Designing a minibinder against a Lactiplantibacillus glycosyltransferase

The binder covers an exposed strand, nearby hydrophobic side chains and several charged residues on a family 2 glycosyltransferase from Lactiplantibacillus. Nothing here is measured experimentally: structures and binding effects alike are computed predictions.

Target: MPVVSMIMPAFNSEKTIQSSIDSVVNQSFRDLELIIVDDGSTDRTKEIINQNLQQDPRIKFIQVHQAGPGGAKNVGIDHAQGQYIGFIDSDDLLDVDFITAGVERLQAGADCVIYDYIRFNQQEEIHNTVGDTPFTAFPATWKKLYRSELWTGIRFPDE

Starting binder: MKRKYKKTFTLDVEDEDTGEEIEAEVEVEVIVDEDSGKIMISARILSDDEKIKRLVFKKLLKILQ

Here is the predicted structure of the unmutated complex.
Amino acid sequence: MPVVSMIMPAFNSEKTIQSSIDSVVNQSFRDLELIIVDDGSTDRTKEIINQNLQQDPRIKFIQVHQAGPGGAKNVGIDHAQGQYIGFIDSDDLLDVDFITAGVERLQAGADCVIYDYIRFNQQEEIHNTVGDTPFTAFPATWKKLYRSELWTGIRFPDE
Amino acid sequence: MKRKYKKTFTLDVEDEDTGEEIEAEVEVEVIVDEDSGKIMISARILSDDEKIKRLVFKKLLKILQ
């Protein structure tokens, strides 16, 4: 059983998905699975995924049709075997130490971790918006890692 | 250099069985790595009750979306 399940929803990502996959499989944290959920791509996305399956047995590939971004993530959650669940879009990159750093925080008692590369002194939004609503200062595209048990009976809404 | 900021926030969640409003606390920690410019935010739901944890998590997911 892997410790971390990274879920990658994919749709028509032939130009970016190889770099995104590389950023996961080259993580300093090694005990992971990557679950790629293709939502009916019509370009070379599925071909690229299949090539990567041959190179790394930690990669899993699931094909769905018209599930939408939330639906594809939910399929990934249903198949995840890890203690921790994370998400990465097929056009995004993880810093090499993302999973190591996230697992450390989760093991220290956190229930979820949000991580991105933004210089604090260039982004005053953290200071100005961490008032009444945690997490509202940051873009929705930020990478997230969670305890798996939080997802018991909980899925992304119908999209 | 890493700088740490920690705050506790209160969220109201509704018990789906009774309709009762429950106050829950979430501890948020922000770690800023000034050398790399990386920011990590972690959240811990301050409750041992799994039902309350799930209600809080549902509310947090709406915010994180």

Each round modifies the incumbent, the best design so far, and is compared with it. Replacements are always in the 65-residue binder, and the partners they touch belong to the target.

1. What follows from I45L and L61M? Strand residue Ile45 rests against and hydrogen-bonds to Asp111, while helix residue Leu61 touches Tyr146 and Trp151. The result is a predicted loss. Leu45 keeps its contacts, but Met61 trades Tyr146 for Ile154 and Phe156. The binder's Gly37 also loses its backbone bond to Ile118, perhaps loosening the strand pairing.

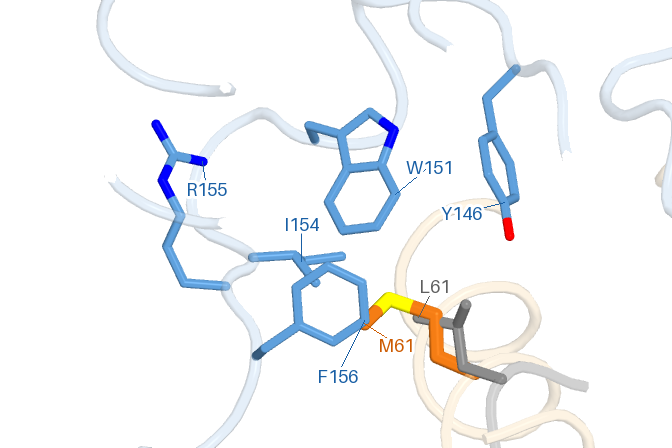
L61M near target Tyr146, Trp151 and Phe156, with the old side chain gray, the new orange and target residues blue. These views use one predicted model apiece and draw its polar contacts as dashes; only those that persist from model to model count as bonds in the text.

2. How do A43S and I45V fare? Ala43 pairs its backbone with Asp111 and Cys112, beside Ile45 on Asp111. This design is predicted to bind more weakly. The backbone bonds survive, but Val45 no longer packs against Asp111, and polar serine may suit its surroundings poorly.

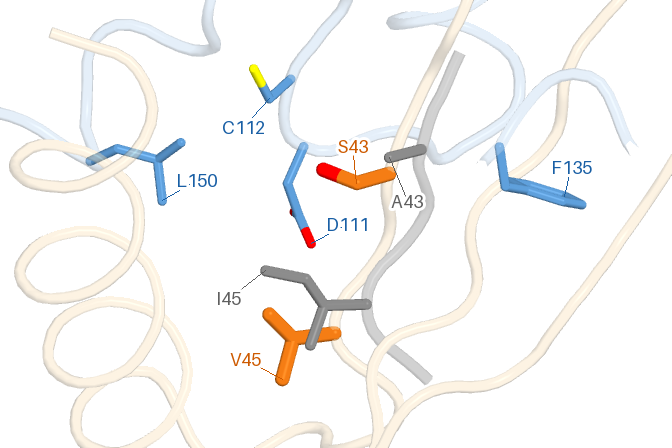
A43S and I45V with target Asp111, Cys112 and Phe135.

3. What about V32I and K53R? Strand residue Val32 touches Phe120, and helix residue Lys53 forms a salt bridge with Asp111. A predicted gain makes this the incumbent. Ile32 has no consistent partner, while Arg53 keeps the bridge despite nearby Arg147. Arginine's broad charged group may help, though the pair leaves the credit uncertain.

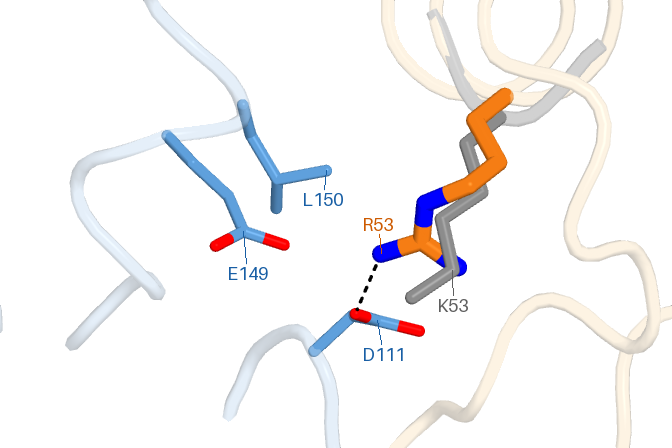
K53R with target Asp111, Glu149 and Leu150.

4. Do F9V and M40I change anything? On the strands, Phe9 touches Pro134, and Met40 spans Ala101, Arg105, Val113 and Tyr115. The design is predicted to bind more tightly, and both replacements stay. Val9 retains Pro134, Ile40 keeps only Arg105 and Tyr115, and the binder's Ile41 gains packing on Ile114. Both new residues are beta-branched, which may steady their strands.

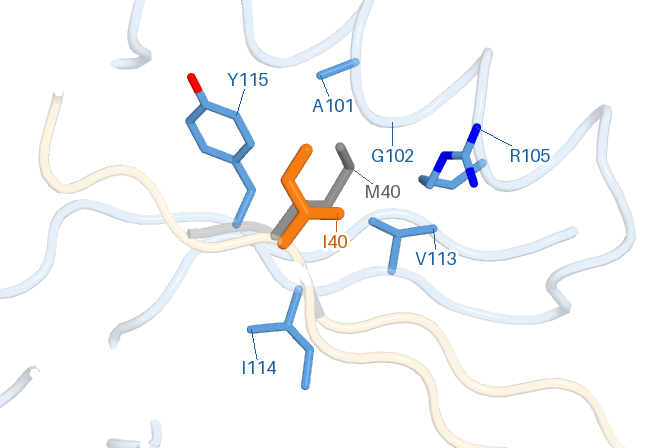
M40I with target Ala101, Arg105, Val113 and Tyr115.

5. What happens with L60Y and I63P? Both helix residues, Leu60 and Ile63, lean on Phe135. Predicted binding is about the same, so the incumbent stays. Tyr60 meets Pro134 and bonds to Thr136 through the backbone. Pro63 takes over Tyr146 and Trp151 from the binder's Leu61, so the exchanges may cancel.

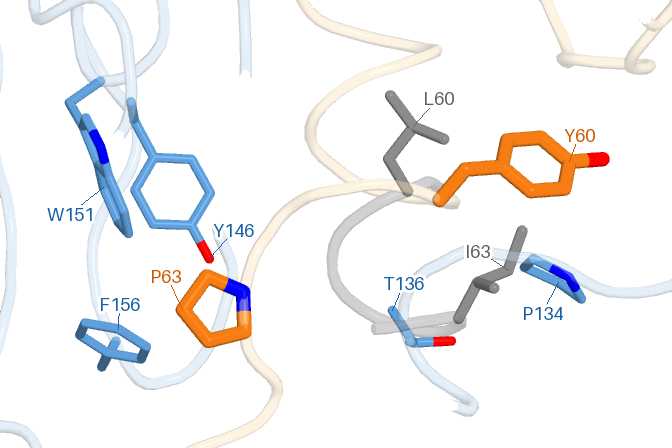
L60Y and I63P with target Pro134, Thr136, Tyr146 and Trp151, the old binder laid onto the new pose.

6. Where do I39H and I41E lead? Ile39 touches Ile118, Ile126 and Trp142, and Ile41 touches Ile114, Phe138 and Trp142; both pair with the target's backbone. A large predicted loss follows. The binder shifts, His39 only grazes Asp116, and Glu41 forms a salt bridge with Arg105. That bridge probably cannot repay the lost hydrophobic packing.

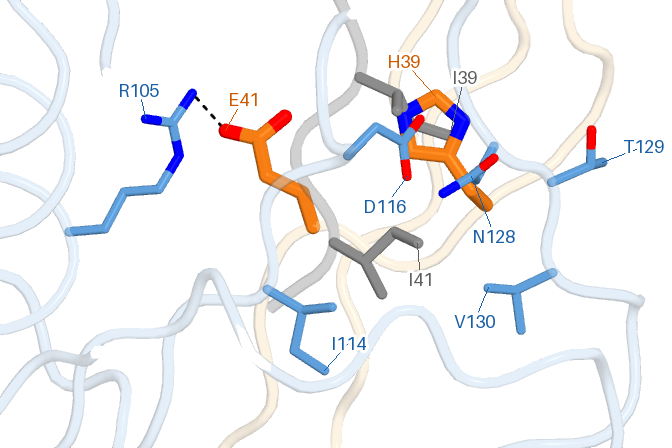
I39H and I41E with target Arg105, Ile114 and Asp116, the old binder laid onto the new pose.

7. How does the helix respond to R54T and L60E? Arg54 lies against Ile154, and Leu60 against Phe135. The design is predicted to bind far more weakly. Thr54 still reaches Ile154, but Glu60 leaves Phe135 and hardly meets Cys112. Since tyrosine was tolerated at 60, a charge in this oily region is a plausible cause.

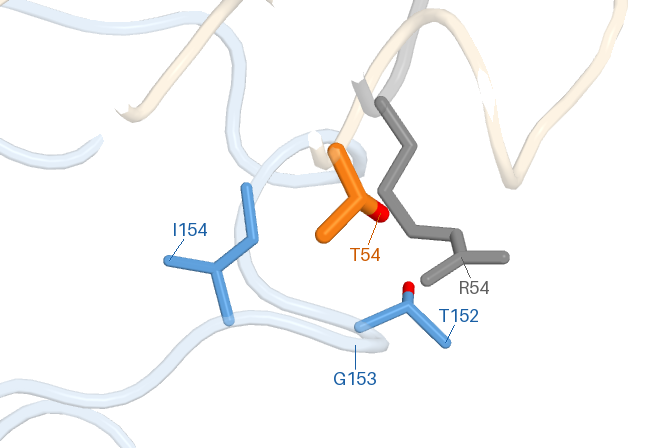
R54T with target Thr152, Gly153 and Ile154.

8. What comes of R53F and L64I? Arg53 now bridges Asp111 and Glu149, while Leu64, near the helix's end, touches Ile114 and Lys144. The predicted loss is large. Ile64 adds Tyr146 and a backbone bond to Lys144, and Phe53 rests on Asp111 and Leu150. Removing the charge pairing likely outweighs these additions.

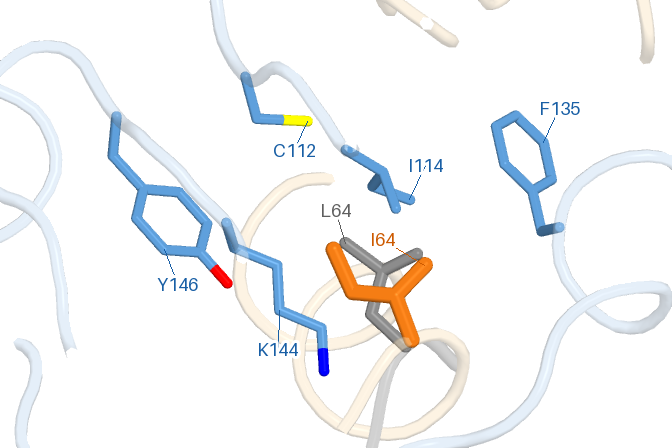
L64I with target Ile114, Lys144 and Tyr146.

9. What do I39N and R53E bring? Ile39 sits among Ile118, Ile126 and Trp142, and Arg53 pairs with Asp111 and Glu149. Much weaker binding is predicted. Asn39 keeps its backbone bond but packs only against Ile118, while Glu53 puts negative charge beside Asp111. Lost packing and repulsion could both contribute.

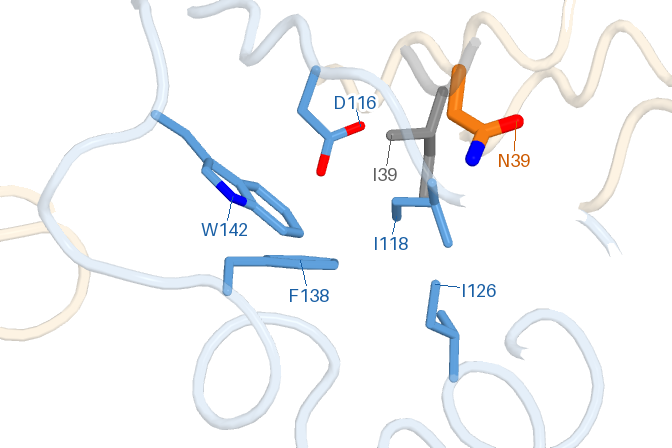
I39N with target Asp116, Ile118, Ile126 and Trp142.

10. And R53K with F57M? Along the helix from Arg53 and its acidic partners, Phe57 nestles among Tyr146, Leu150, Trp151 and Ile154. This pair gives a large predicted loss. Lys53 bridges Asp111 but not Glu149, and Met57 loses Trp151. A flexible chain probably fills this pocket less well than a ring, although lysine may share the blame.

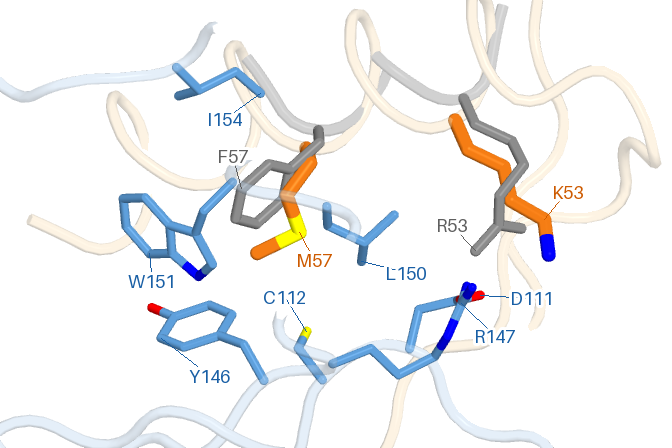
F57M and R53K with target Asp111, Tyr146, Leu150 and Trp151.

11. How do I39V and A43L compare? Ile39 packs against Ile118, Ile126 and Trp142, whereas Ala43 offers only backbone bonds to Asp111 and Cys112. They yield a predicted gain and enter the incumbent. Val39 gives up Ile126 but keeps the others, and Leu43 adds packing against Cys112 and Phe135. Leucine plausibly fills space that alanine left empty.

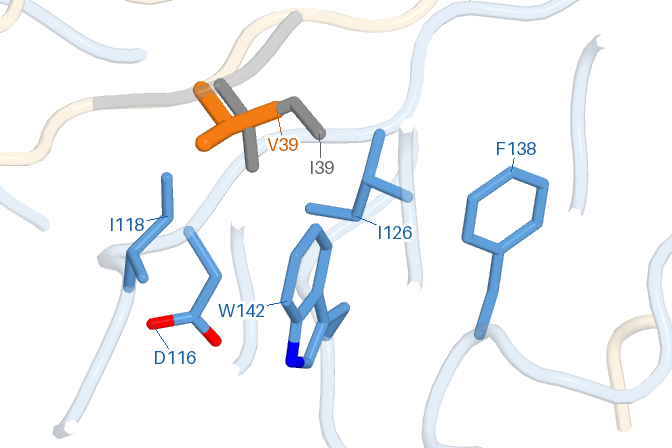
I39V with target Ile118, Ile126 and Trp142.

12. What is the effect of V9I and E29L? Val9 now touches Phe135, and strand residue Glu29 forms a salt bridge with Arg105. No real change is predicted, and neither is kept. Ile9 holds Phe135, while Leu29 scarcely reaches Arg105, suggesting that this bridge contributes little.

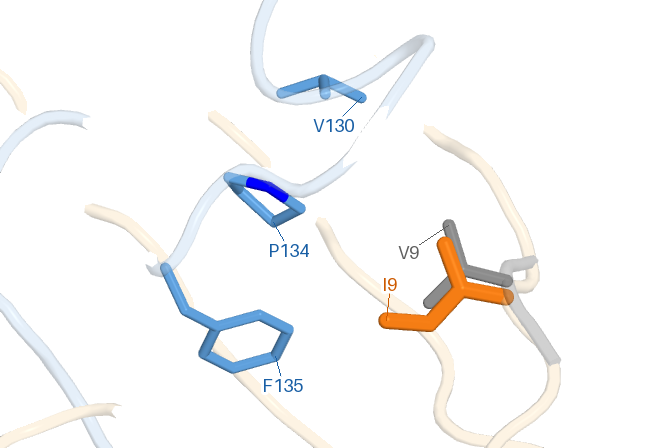
V9I with target Val130, Pro134 and Phe135.

13. What results from I45Y and F57Y? Ile45 lies on Asp111, and Phe57 touches Cys112, Tyr146, Leu150, Trp151 and Ile154. The design is predicted to bind much more weakly. Tyr45 preserves its contacts; Tyr57 hydrogen-bonds to Trp151 but loses Cys112, and the binder's Leu61 loses Tyr146. The hydroxyl may disturb the pocket, though the contacts hardly explain so large a drop.

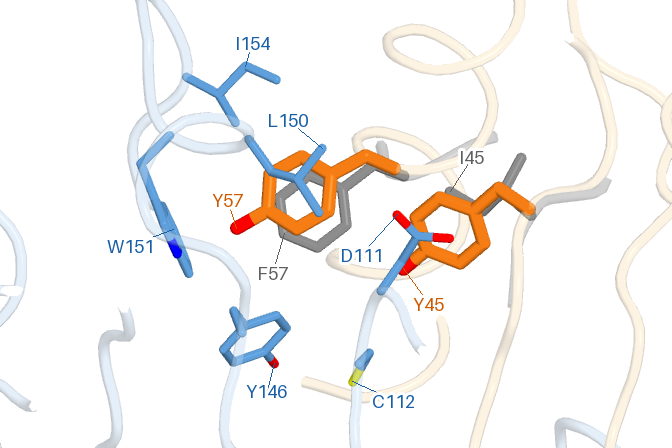
I45Y and F57Y with target Asp111, Cys112, Tyr146 and Trp151.

14. How do I40K and R54K turn out? Ile40 touches Arg105 and Tyr115, while Arg54 packs against Ile154 and hydrogen-bonds to Thr152's backbone. A loss is predicted. Lys40 keeps only Tyr115, perhaps repelled by Arg105, and Lys54 keeps Ile154 without the hydrogen bond.

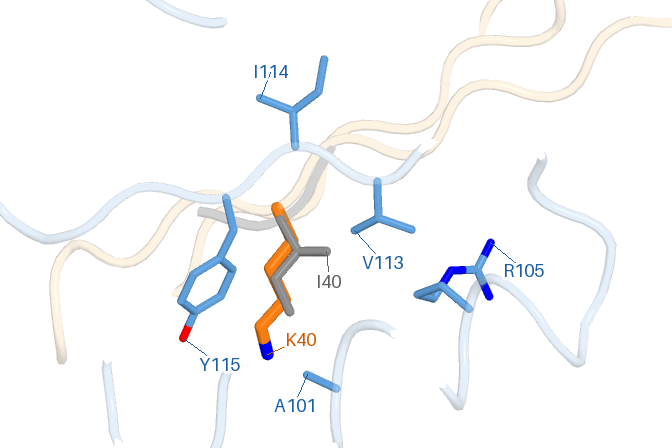
I40K with target Arg105, Val113 and Tyr115.

15. What about G37S and L43F? Gly37 pairs its backbone with Ile118, and Leu43 packs against Cys112 and Phe135. Predicted binding holds level, leaving the incumbent in place. Ser37 preserves the pairing, and Phe43 swaps Phe135 for Ile114, so either large hydrophobic residue seems to fit at 43.

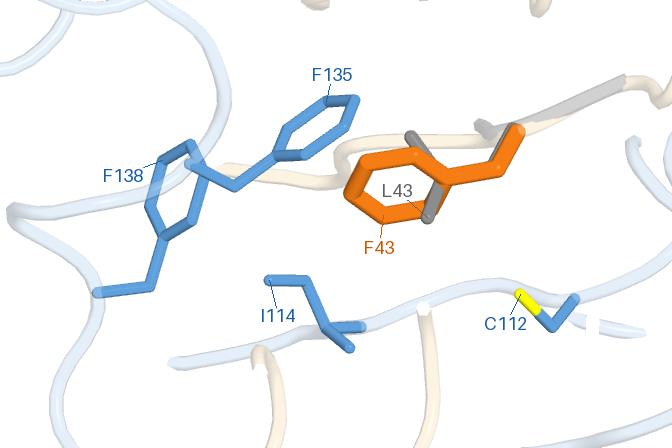
L43F with target Cys112, Ile114 and Phe135.

16. Where do S42V and Q65N leave the design? Strand residue Ser42 brushes Arg105, Ala110 and Cys112, and terminal Gln65 touches Phe156. The prediction is essentially unchanged, so neither stays. Asn65 retains Phe156, while Val42 packs against Arg105 as the binder's Glu29 loses its bridge there, possibly an even trade.

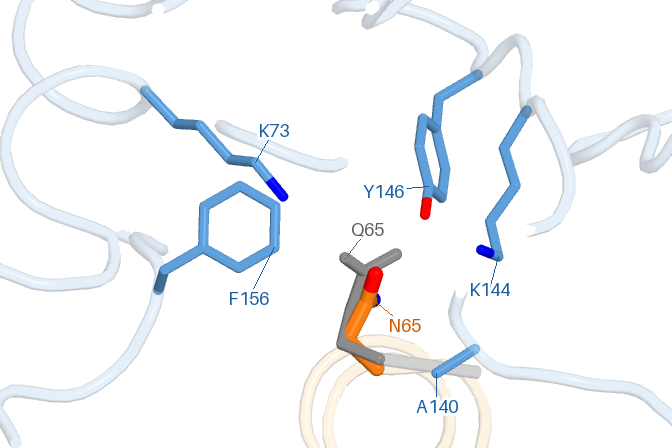
Q65N with target Lys144, Tyr146 and Phe156.

The best design comes from round 11 and carries F9V, V32I, I39V, M40I, A43L and K53R. It is predicted to bind far more tightly than the start, with a confidently modelled interface.

Final binder: MKRKYKKTVTLDVEDEDTGEEIEAEVEVEVIIDEDSGKVIISLRILSDDEKIRRLVFKKLLKILQ

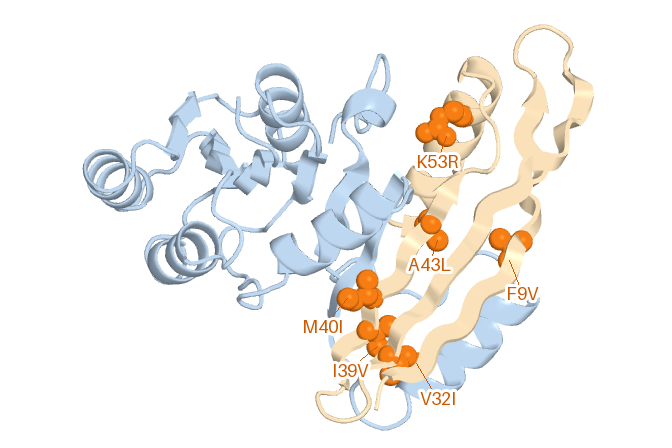
The final complex, with the target pale blue, the binder pale orange and side chains that differ from the start as orange spheres.

The predictions favor a binder strand, positions 37 to 45, whose backbone pairs with the target between Asp111 and Ile118. Along it, they favor valine or isoleucine at 39 and isoleucine at 41 against the target's Trp142, isoleucine at 40, leucine or phenylalanine at 43, and isoleucine at 45. On the binder's helix, they favor Arg53 facing the target's Asp111, Phe57 in the pocket around the target's Trp151, and nonpolar neighbors at 60, 61 and 64.

Since replacements come in pairs, the warnings are inferences. The predictions argue against polar residues at 39, negative charge at 41, 53 or 60, lysine at 40, and methionine or tyrosine at 57. Added polar contacts appear unable to make up for disrupted hydrophobic packing.